A phenylalanine stands on a loop of our target, its ring among polar and charged neighbours, with two more phenylalanines just along the chain. The target is acidic leucine-rich nuclear phosphoprotein 32 family member A-like, from the tardigrade Paramacrobiotus metropolitanus, and the sequence may be just one domain of it. Every structure and binding effect here is computed, not measured.

The target: MSLIILTLKEDAWVELSRFQELEKFSAIDCGIRSLLGFPLLPKLRVLVLHDNQLDEFTVLQHTCPELQRLGIANNFVFFPSQLEPLRHLPKLVSLDVEDNDVCNILRFEVYMSRNFRNVKRHVVDFYDSDSDDDTGAN

The starting design, an 86-residue minibinder: EEESEEELEEELSRNEKLEKRARIIIKKIKQLAAEGNEEGLEEAISVAQGLLSKLNPEIQEDMIEQLKEIIRYGEASLAALLEASQ

Folding the sequences together gives this model.
Amino acid sequence: MSLIILTLKEDAWVELSRFQELEKFSAIDCGIRSLLGFPLLPKLRVLVLHDNQLDEFTVLQHTCPELQRLGIANNFVFFPSQLEPLRHLPKLVSLDVEDNDVCNILRFEVYMSRNFRNVKRHVVDFYDSDSDDDTGAN
Amino acid sequence: EEESEEELEEELSRNEKLEKRARIIIKKIKQLAAEGNEEGLEEAISVAQGLLSKLNPEIQEDMIEQLKEIIRYGEASLAALLEASQ
């Protein structure tokens, strides 16, 4: 089951909580400032939150236990420490942080390679397929 | 000059988001300097320099001057912290 929203309404997280079978969710450019109250989505594998104003991701470790791909390009990630909570996502294999200010930090690539060893940095979009992500020869 | 209203609105939104990021970093540099956090301050200065390069000097001059000022402040504070640690 997949869901794309184009605008964020005040009760969006409450409404989202009703989709317990949801595997993919996208909310690009929705003015999202916080994931506070983000619901438990036990089957969510792909989360696309590009072009928002997010600076904290701690809740995802408790609400998205099956999360594999996270897109947070062009958000408010300034420092590597803001990504630390994502280390607790046991199934995370793909992370898109492009166009965040953190990408200009000295040694950011070293930080990622040390702390996210099993995580690929590439574009994450809504149409990613699980069957295609293991073609990584080299 | 013949930009659509949609393109102009998108540009204004991007500029507002850039200035919001700049205000956050300005506040963070002040905080890190007060805490004596040398490593964090160095990172924050780098972020501020990157933001400075993205601002439009024709319409965001005030924010550009604020960023230049906070970068100078941060660099002076970092230099003082490094000398004290010798």
């Amino acid at each position: 089951m997949s869901l794309i929203i184009l605008t964020l309404k005040e009760d969006a997280w409450v409404e989202l909580s009703r989709f317990q079978e949801l595997e993919k969710f996208s909310a690009i450019d929705c003015g999202i400032r916080s994931l506070l109250g983000f619901p438990l989505l036990p089957k969510l594998r792909v989360l696309v939150l590009h072009d928002n104003q997010l600076d904290e991701f701690t809740v995802l470790q408790h609400t998205c236990p099956e999360l594999q791909r996270l897109g947070i390009a062009n958000n408010f990630v300034f420092f590597p420490s803001q990504l630390e909570p994502l280390r607790h996502l046991p199934k995370l294999v793909s992370l898109d942080v492009e166009d965040n200010d953190v990408c200009n930090i000295l040694r950011f690539e070293v930080y990622m390679s040390r702390n996210f060893r099993n995580v690929k940095r590439h574009v994450v979009d809504f149409y990613d397929s699980d069957s295609d992500d293991d073609t990584g020869a080299n | 000059e013949e930009e659509s209203e949609e393109e102009l609105e998108e540009e204004l939104s991007r500029n507002e988001k850039l200035e919001k990021r700049a205000r956050i970093i300005i506040k963070k540099i002040k905080q890190l300097a007060a805490e004596g956090n040398e490593e964090g301050l160095e990172e924050a200065i780098s972020v501020a320099q990157g933001l400075l390069s993205k601002l439009n000097p024709e319409i965001q001059e005030d924010m550009i001057e604020q960023l230049k000022e906070i970068i100078r402040y941060g660099e002076a504070s970092l230099a003082a912290l490094l000398e004290a640690s010798q």

The target's rings are F76, F78 and F79. Toward one end of the site lie its D29 and R33, and toward the other its D101, I105 and R107. The binder meets this surface with two helices. Each trial edits the binder and is compared with the template, the best design so far.

## Trial 1: positions 20 and 28

Does K20→L + K28→E do anything to predicted binding? Yes, it weakens it greatly. In the template, both lysines belong to the first helix. K20 hydrogen-bonds to the target's Q53 and rests on F76, though it sits near the like-charged R33, while K28 lies against F79. Leucine cannot make that hydrogen bond, and glutamate offers a ring less hydrocarbon than lysine does. Either could matter, but the variant cannot be placed reliably on the target.

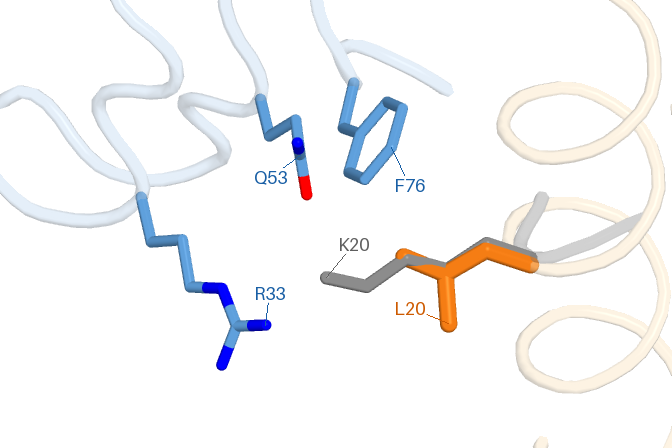
K20→L, overlaid on the template's pose near R33, Q53 and F76, with the old side chain gray, the new one orange and target residues blue. The close-ups each come from a single predicted structure, whose polar contacts are dashed; the text goes by what most predictions agree on, which may be fewer bonds.

## Trial 2: positions 24 and 25

How does predicted affinity change with I24→Y + I25→Q? It falls steeply. These first-helix isoleucines cover the target's rings together, I24 touching F76 and F78, and I25 touching F78 and F79. The variant's position is uncertain, but a bulky tyrosine and a polar glutamine plausibly fit this greasy patch less well.

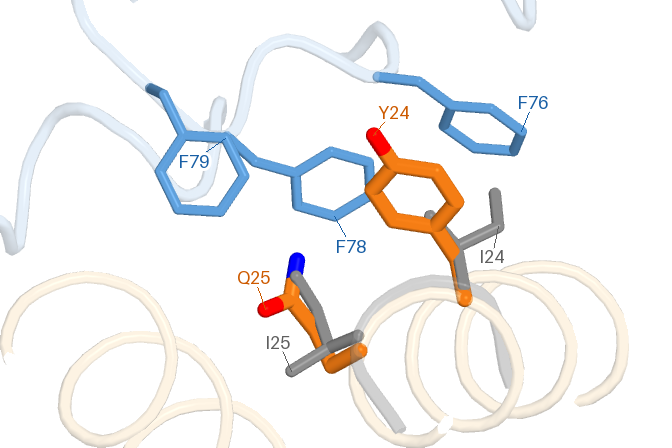
I24→Y + I25→Q, overlaid on the template's pose beside the target's F76, F78 and F79.

## Trial 3: positions 24 and 46

What is the predicted consequence of I24→F + S46→Y for binding? Decline, and a large one. I24 sits against the target's F76 and F78, while S46, on the second helix, hydrogen-bonds to the backbone of N104. No trustworthy complex emerges. Phenylalanine keeps position 24 hydrophobic, so the trouble may be its shape, or the much larger side chain at 46.

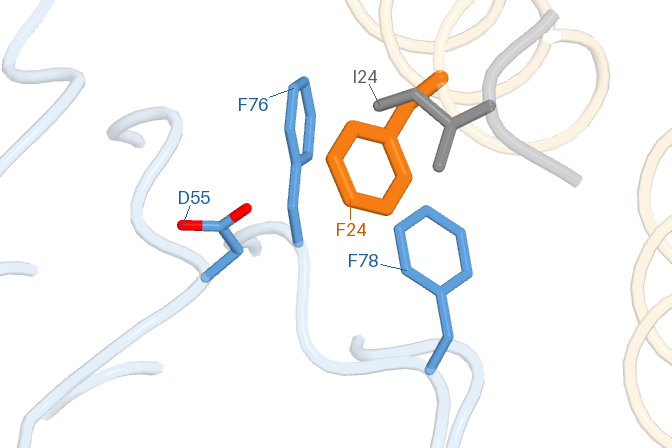
I24→F with the target's D55, F76 and F78.

## Trial 4: positions 17 and 20

Is predicted binding lower or higher after K17→R + K20→P? Lower. K17 hydrogen-bonds to the backbones of the target's N52 and N74, and to N74 itself, while leaning on F76. Arginine trades all this for a salt bridge with D29 and a hydrogen bond to the D51 backbone. Proline loses the Q53 bond, only grazes F76 and may strain the helix.

Elsewhere, the binder's R21 gains hydrogen bonds to N74 and the D99 backbone, while its K54 loses a salt bridge with D101. The new contacts apparently do not repay the losses.

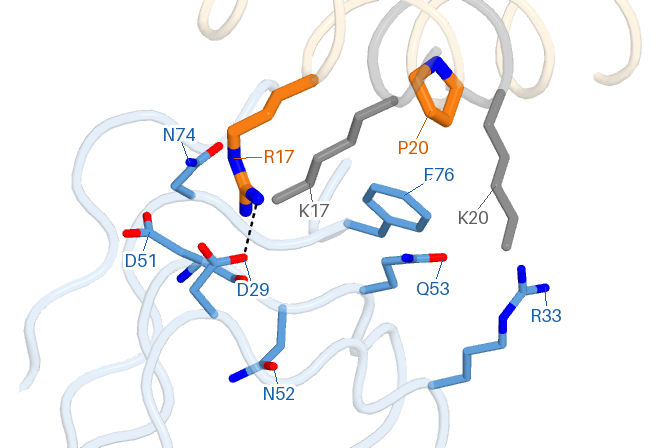
K17→R + K20→P among the target's D29, R33, D51, N52, Q53, N74 and F76.

## Trial 5: positions 20 and 28

Does K20→W + K28→M make any difference to modelled binding? Yes, it weakens it severely. Tryptophan lies against the target's R33, Q53 and F76, ending the charge repulsion but giving up the Q53 hydrogen bond. Methionine touches F79, as lysine does. Farther off, the binder's K54 again loses its bridge to D101. The lost polar contacts may contribute, though they hardly explain so large a drop.

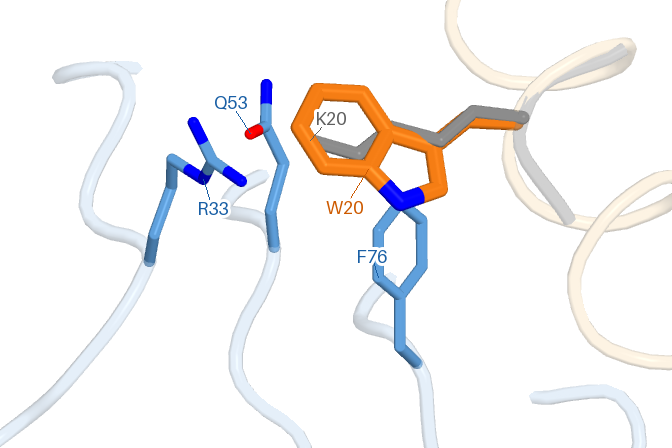
K20→W beside the target's R33, Q53 and F76.

## Trial 6: positions 43 and 47

What happens to predicted affinity with E43→Y + V47→L? It drops sharply. On the second helix, E43 lies against the target's F79 and I105, and V47 against D101 and I105. Both replacements are larger and might hold the helix away from the surface, but the variant docks too uncertainly to confirm that.

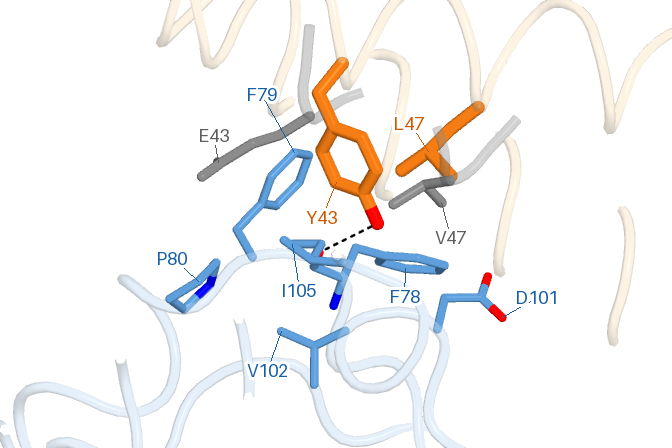
E43→Y + V47→L near the target's F78, F79, P80, D101, V102 and I105.

## Trial 7: positions 3, 17 and 47

What verdict describes the predicted effect of E3→L + K17→E + V47→A? Decline, by a wide margin. The binder's E3 has no lasting contact with the target. K17, however, donates hydrogen bonds to backbone oxygens at the target's N52 and N74, which glutamate cannot do. Alanine also offers I105 less surface than valine. These are reasonable suspects, although no dependable arrangement is found.

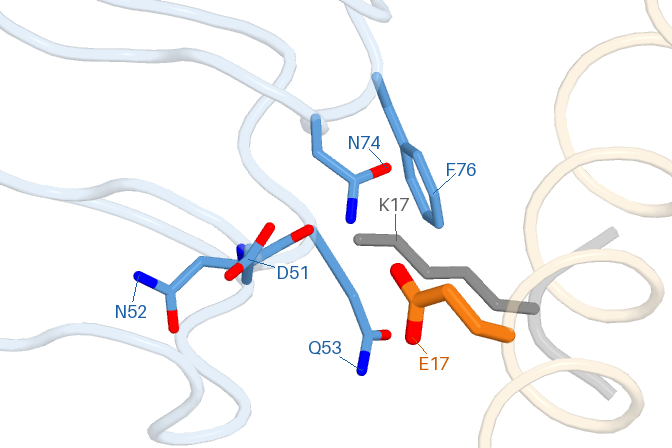
K17→E with the target's D51, N52, Q53, N74 and F76.

## Trial 8: positions 25 and 43

Does I25→F + E43→A leave predicted binding lower or higher? Much lower. The binder's I25 and E43 reach the target's F79 from different helices, with I25 also touching F78 and E43 touching I105. The variant's placement is unresolved. A rigid ring may crowd one side of F79, or alanine may leave a gap on the other.

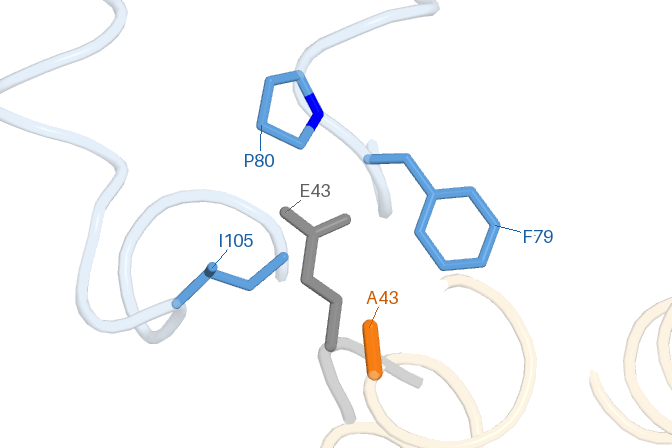
E43→A beside the target's F79, P80 and I105.

## Trial 9: positions 47 and 51

Does V47→L + L51→N affect predicted binding at all? Yes, it weakens it greatly. V47 and L51, a turn apart on the second helix, both touch the target's D101, and V47 also meets I105. Asparagine might seem a natural neighbour for aspartate, yet no credible complex forms. Leucine at 47 has now featured in two steep losses, which raises suspicion without isolating it.

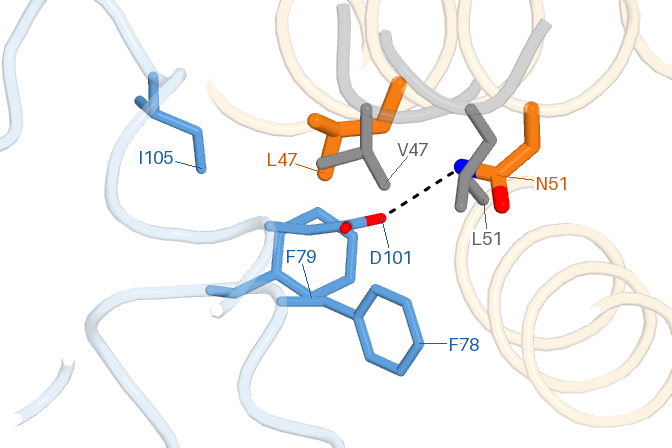
V47→L + L51→N near the target's F78, F79, D101 and I105.

## Trial 10: positions 20, 21 and 25

How does predicted affinity respond to K20→E + R21→K + I25→M? It rises. Glutamate at 20 gives up the hydrogen bond to the target's Q53, but turns repulsion from R33 into a salt bridge and still rests on F76. K21 keeps arginine's contacts with F76 and F78 and its bridge to D101. M25 covers F78 and F79, as isoleucine does.

The charge reversal is the likeliest explanation, since leucine, proline and tryptophan all remove the repulsion without supplying an attraction. Still, the edits come together, and all three enter the template.

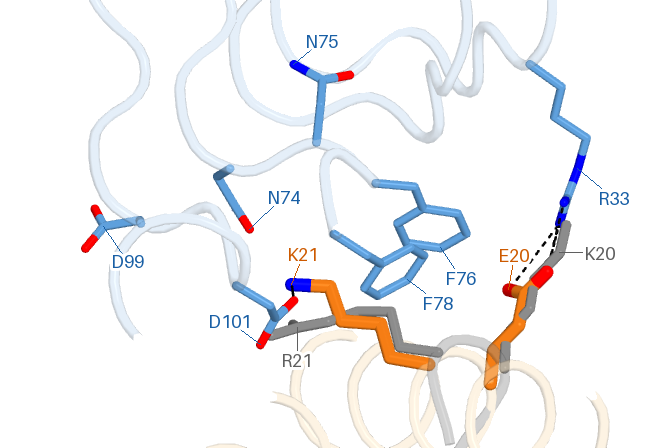
K20→E + R21→K with the target's R33, N74, F76, F78, D99 and D101.

## Trial 11: positions 17 and 46

What does K17→Q + S46→W do to predicted binding? Decline, a steep one. Glutamine stays against the target's F76 but loses lysine's hydrogen bonds to N52 and N74. Tryptophan merely brushes N104, whose backbone serine hydrogen-bonds to. Polar anchors vanish from both helices, which probably accounts for the loss.

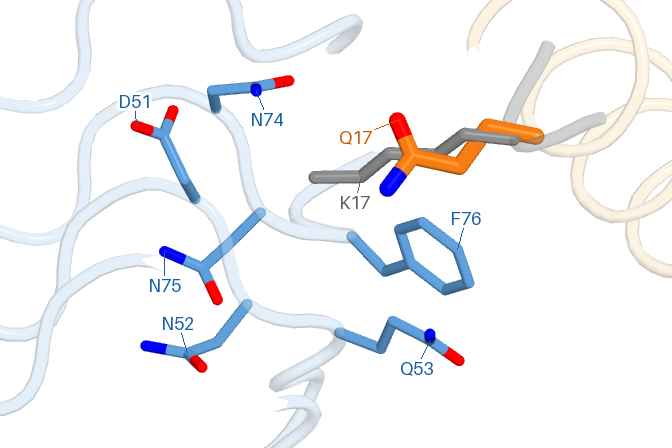
K17→Q among the target's D51, N52, Q53, N74, N75 and F76.

## Trial 12: positions 21, 51 and 54

Is modelled binding lower or higher with K21→A + L51→F + K54→Y? Far lower. The binder's K21 and K54 each form a salt bridge with the target's D101, which L51 now hardly reaches. The edits remove both positive charges, along with the long chain that K21 lays over F76 and F78. That is a likely cause, though the variant's own contacts cannot be read reliably.

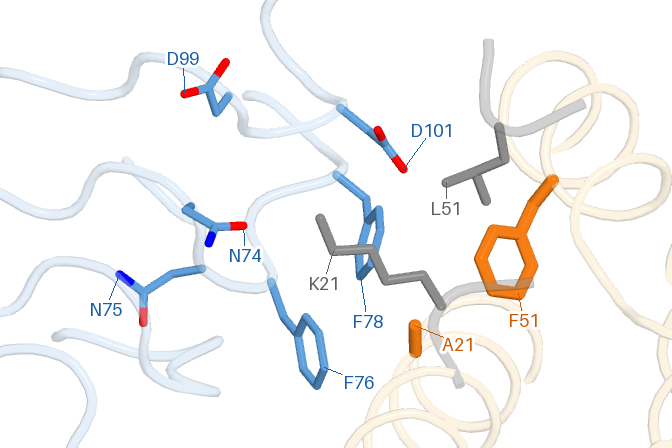
K21→A + L51→F near the target's N74, F76, F78, D99 and D101.

## Trial 13: positions 13 and 39

Does S13→K + E39→K do anything to predicted binding? Yes, it strengthens it. S13, on the first helix, has no stable contact, whereas lysine reaches the target's D29 and forms a salt bridge. On the second helix, E39 gives up its bridge to R107, and K39 puts a like charge there instead. Presumably the gain at 13 outweighs a cost at 39, but neither is tested alone. Both are carried forward.

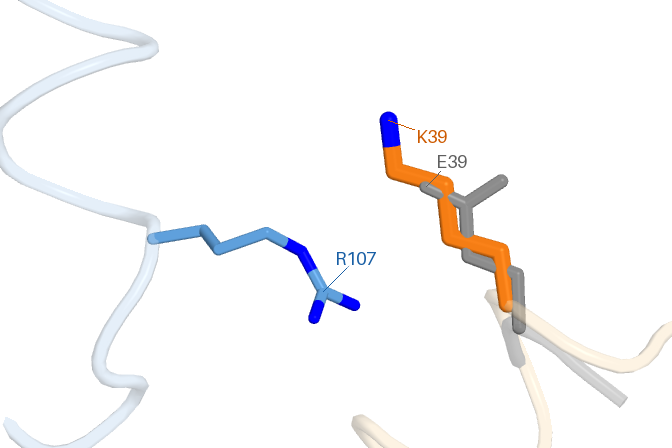
E39→K beside the target's R107.

## Trial 14: positions 13, 20 and 24

What change in predicted affinity follows K13→Y + E20→F + I24→K? It falls a long way. The edits remove the charges that pair with the target's D29 and R33, and put a charge where I24 meets F76 and F78. Any of these could hurt, and without a well-defined complex we cannot divide the blame.

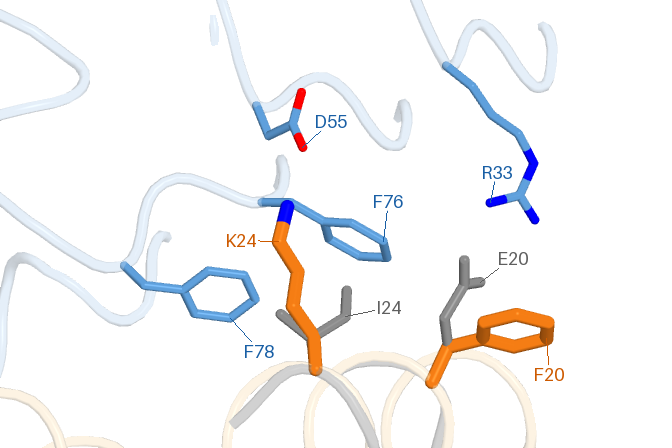
E20→F + I24→K, overlaid on the template's pose near the target's R33, D55, F76 and F78.

## Trial 15: positions 21, 28 and 51

Which word sums up the predicted effect of K21→I + K28→Y + L51→Q? Decline, again large. Isoleucine is greasy enough for the target's F76 and F78, but cannot reproduce the bridge from K21 to D101. K28 lies on F79, and L51 only skims D101. The variant's position is doubtful, so the missing charge at 21, shared with trial 12, remains just a plausible cause.

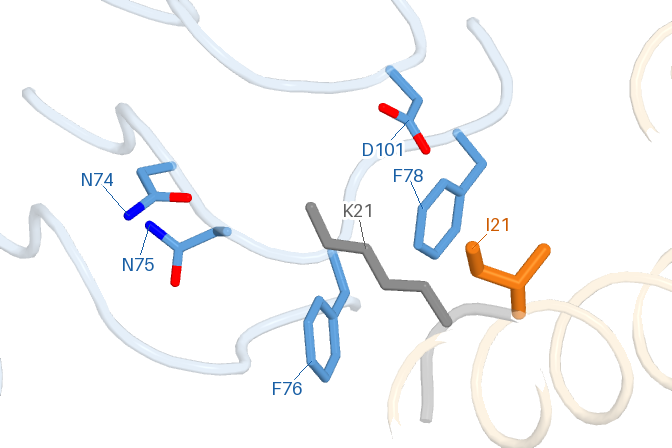
K21→I with the target's N74, N75, F76, F78 and D101.

## Trial 16: positions 25 and 54

After M25→L + K54→D, is predicted binding lower or higher? Much lower. Methionine spans the target's F78 and F79, while leucine touches only F78. Aspartate at 54 replaces the salt bridge to D101 with a like charge. Reduced ring coverage and new repulsion probably both contribute.

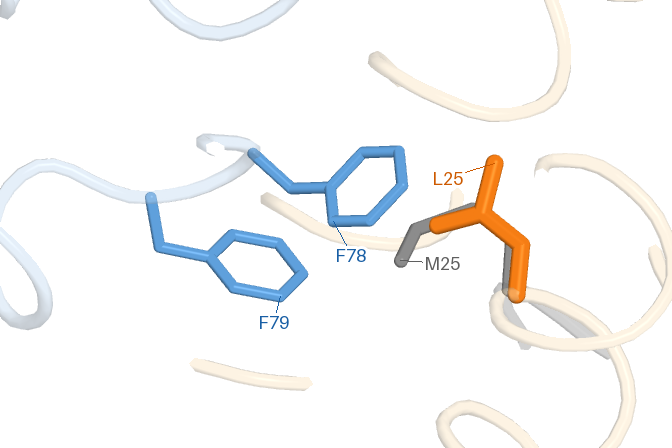
M25→L beside the target's F78 and F79.

## Trial 17: positions 23 and 42

Does R23→K + E42→D change predicted binding at all? Not really, it is about neutral, and the template stays. Position 23, on the first helix, makes no steady contact with either side chain. In this template, E42 on the second helix bridges to the target's R107, and the shorter aspartate loses that contact. This bridge appears to count for little.

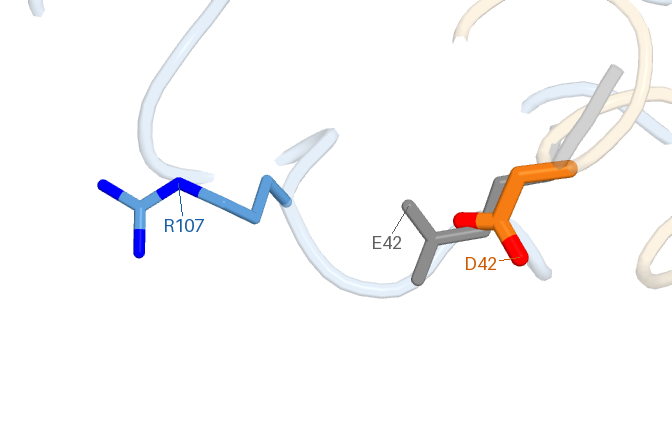
E42→D near the target's R107.

## Trial 18: positions 13 and 42

Where does predicted affinity go with K13→D + E42→W? It falls. Neither new residue keeps a lasting contact, so the bridges to the target's D29 and R107 disappear, and the binder's E20 also loses its bridge to R33. Since the R107 bridge proved dispensable in trial 17, the losses at D29 and R33 are the likelier cause.

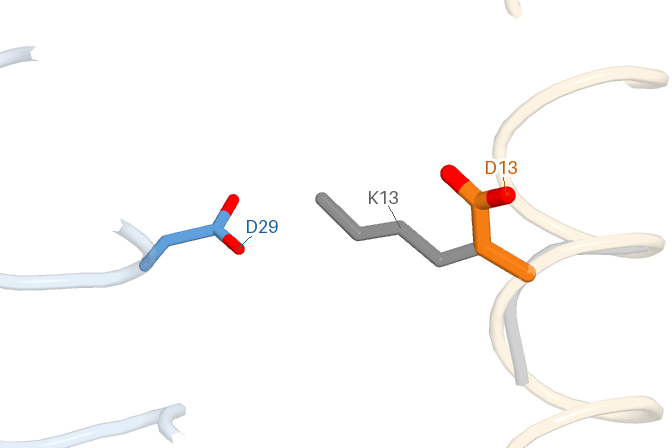
K13→D near the target's D29.

## Trial 19: positions 32 and 46

What is the predicted result of L32→F + S46→Q? Improvement. L32, on the first helix, has no regular contact, but phenylalanine reaches the target's F79. S46 by now only brushes N104 and I105, and the longer glutamine hydrogen-bonds to the L106 backbone. Either added contact could explain the gain, and both edits join the template.

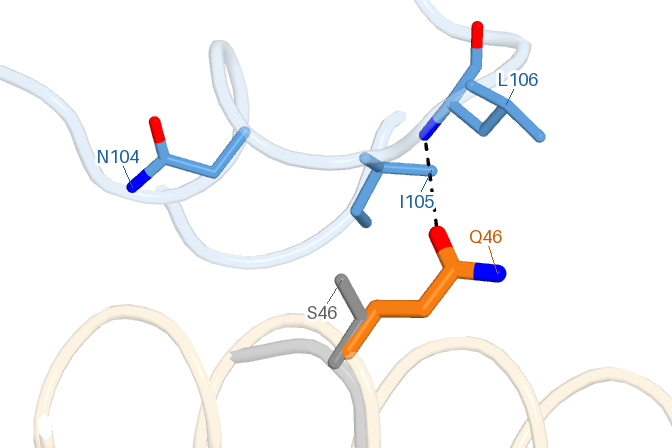
S46→Q with the target's N104, I105 and L106.

## What this target wants

The best design overall comes from trial 19 and carries S13→K + K20→E + R21→K + I25→M + L32→F + E39→K + S46→Q. It is predicted to bind far better than the start, with a confidently modelled interface.

The final design: EEESEEELEEELKRNEKLEEKARIMIKKIKQFAAEGNEKGLEEAIQVAQGLLSKLNPEIQEDMIEQLKEIIRYGEASLAALLEASQ

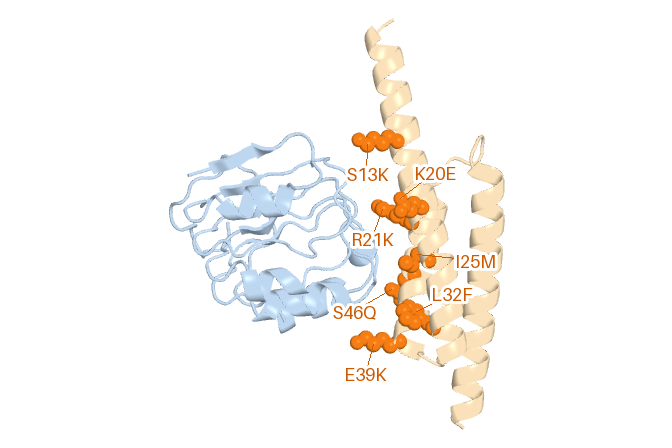
The whole final complex, with the target pale blue, the binder pale orange and the side chains that differ from the start as orange spheres.

The predictions favor a close hydrophobic fit over the target's F76, F78 and F79. The binder supplies it through I24, M25 and V47, helped by A44 and the hydrocarbon portions of K21, K28 and E43. A ring suits the edge at 32, whereas designs with rings at 24, 25, 28 or 43 fare badly, always alongside other edits.

Around that patch, the predictions favor matched charges: a positive side chain at binder position 13 for the target's D29, a negative one at 20 for R33, and positive ones at 21 and 54 for D101. They also favor polar side chains that reach the target's backbone, with lysine at 17 for N52 and N74, and glutamine at 46 for L106. Pairing with R107 seems optional.

What they argue against is replacing K17, removing the positive charges around D101, charging or enlarging position 24, changing the size of V47, and putting a bulky ring at 46.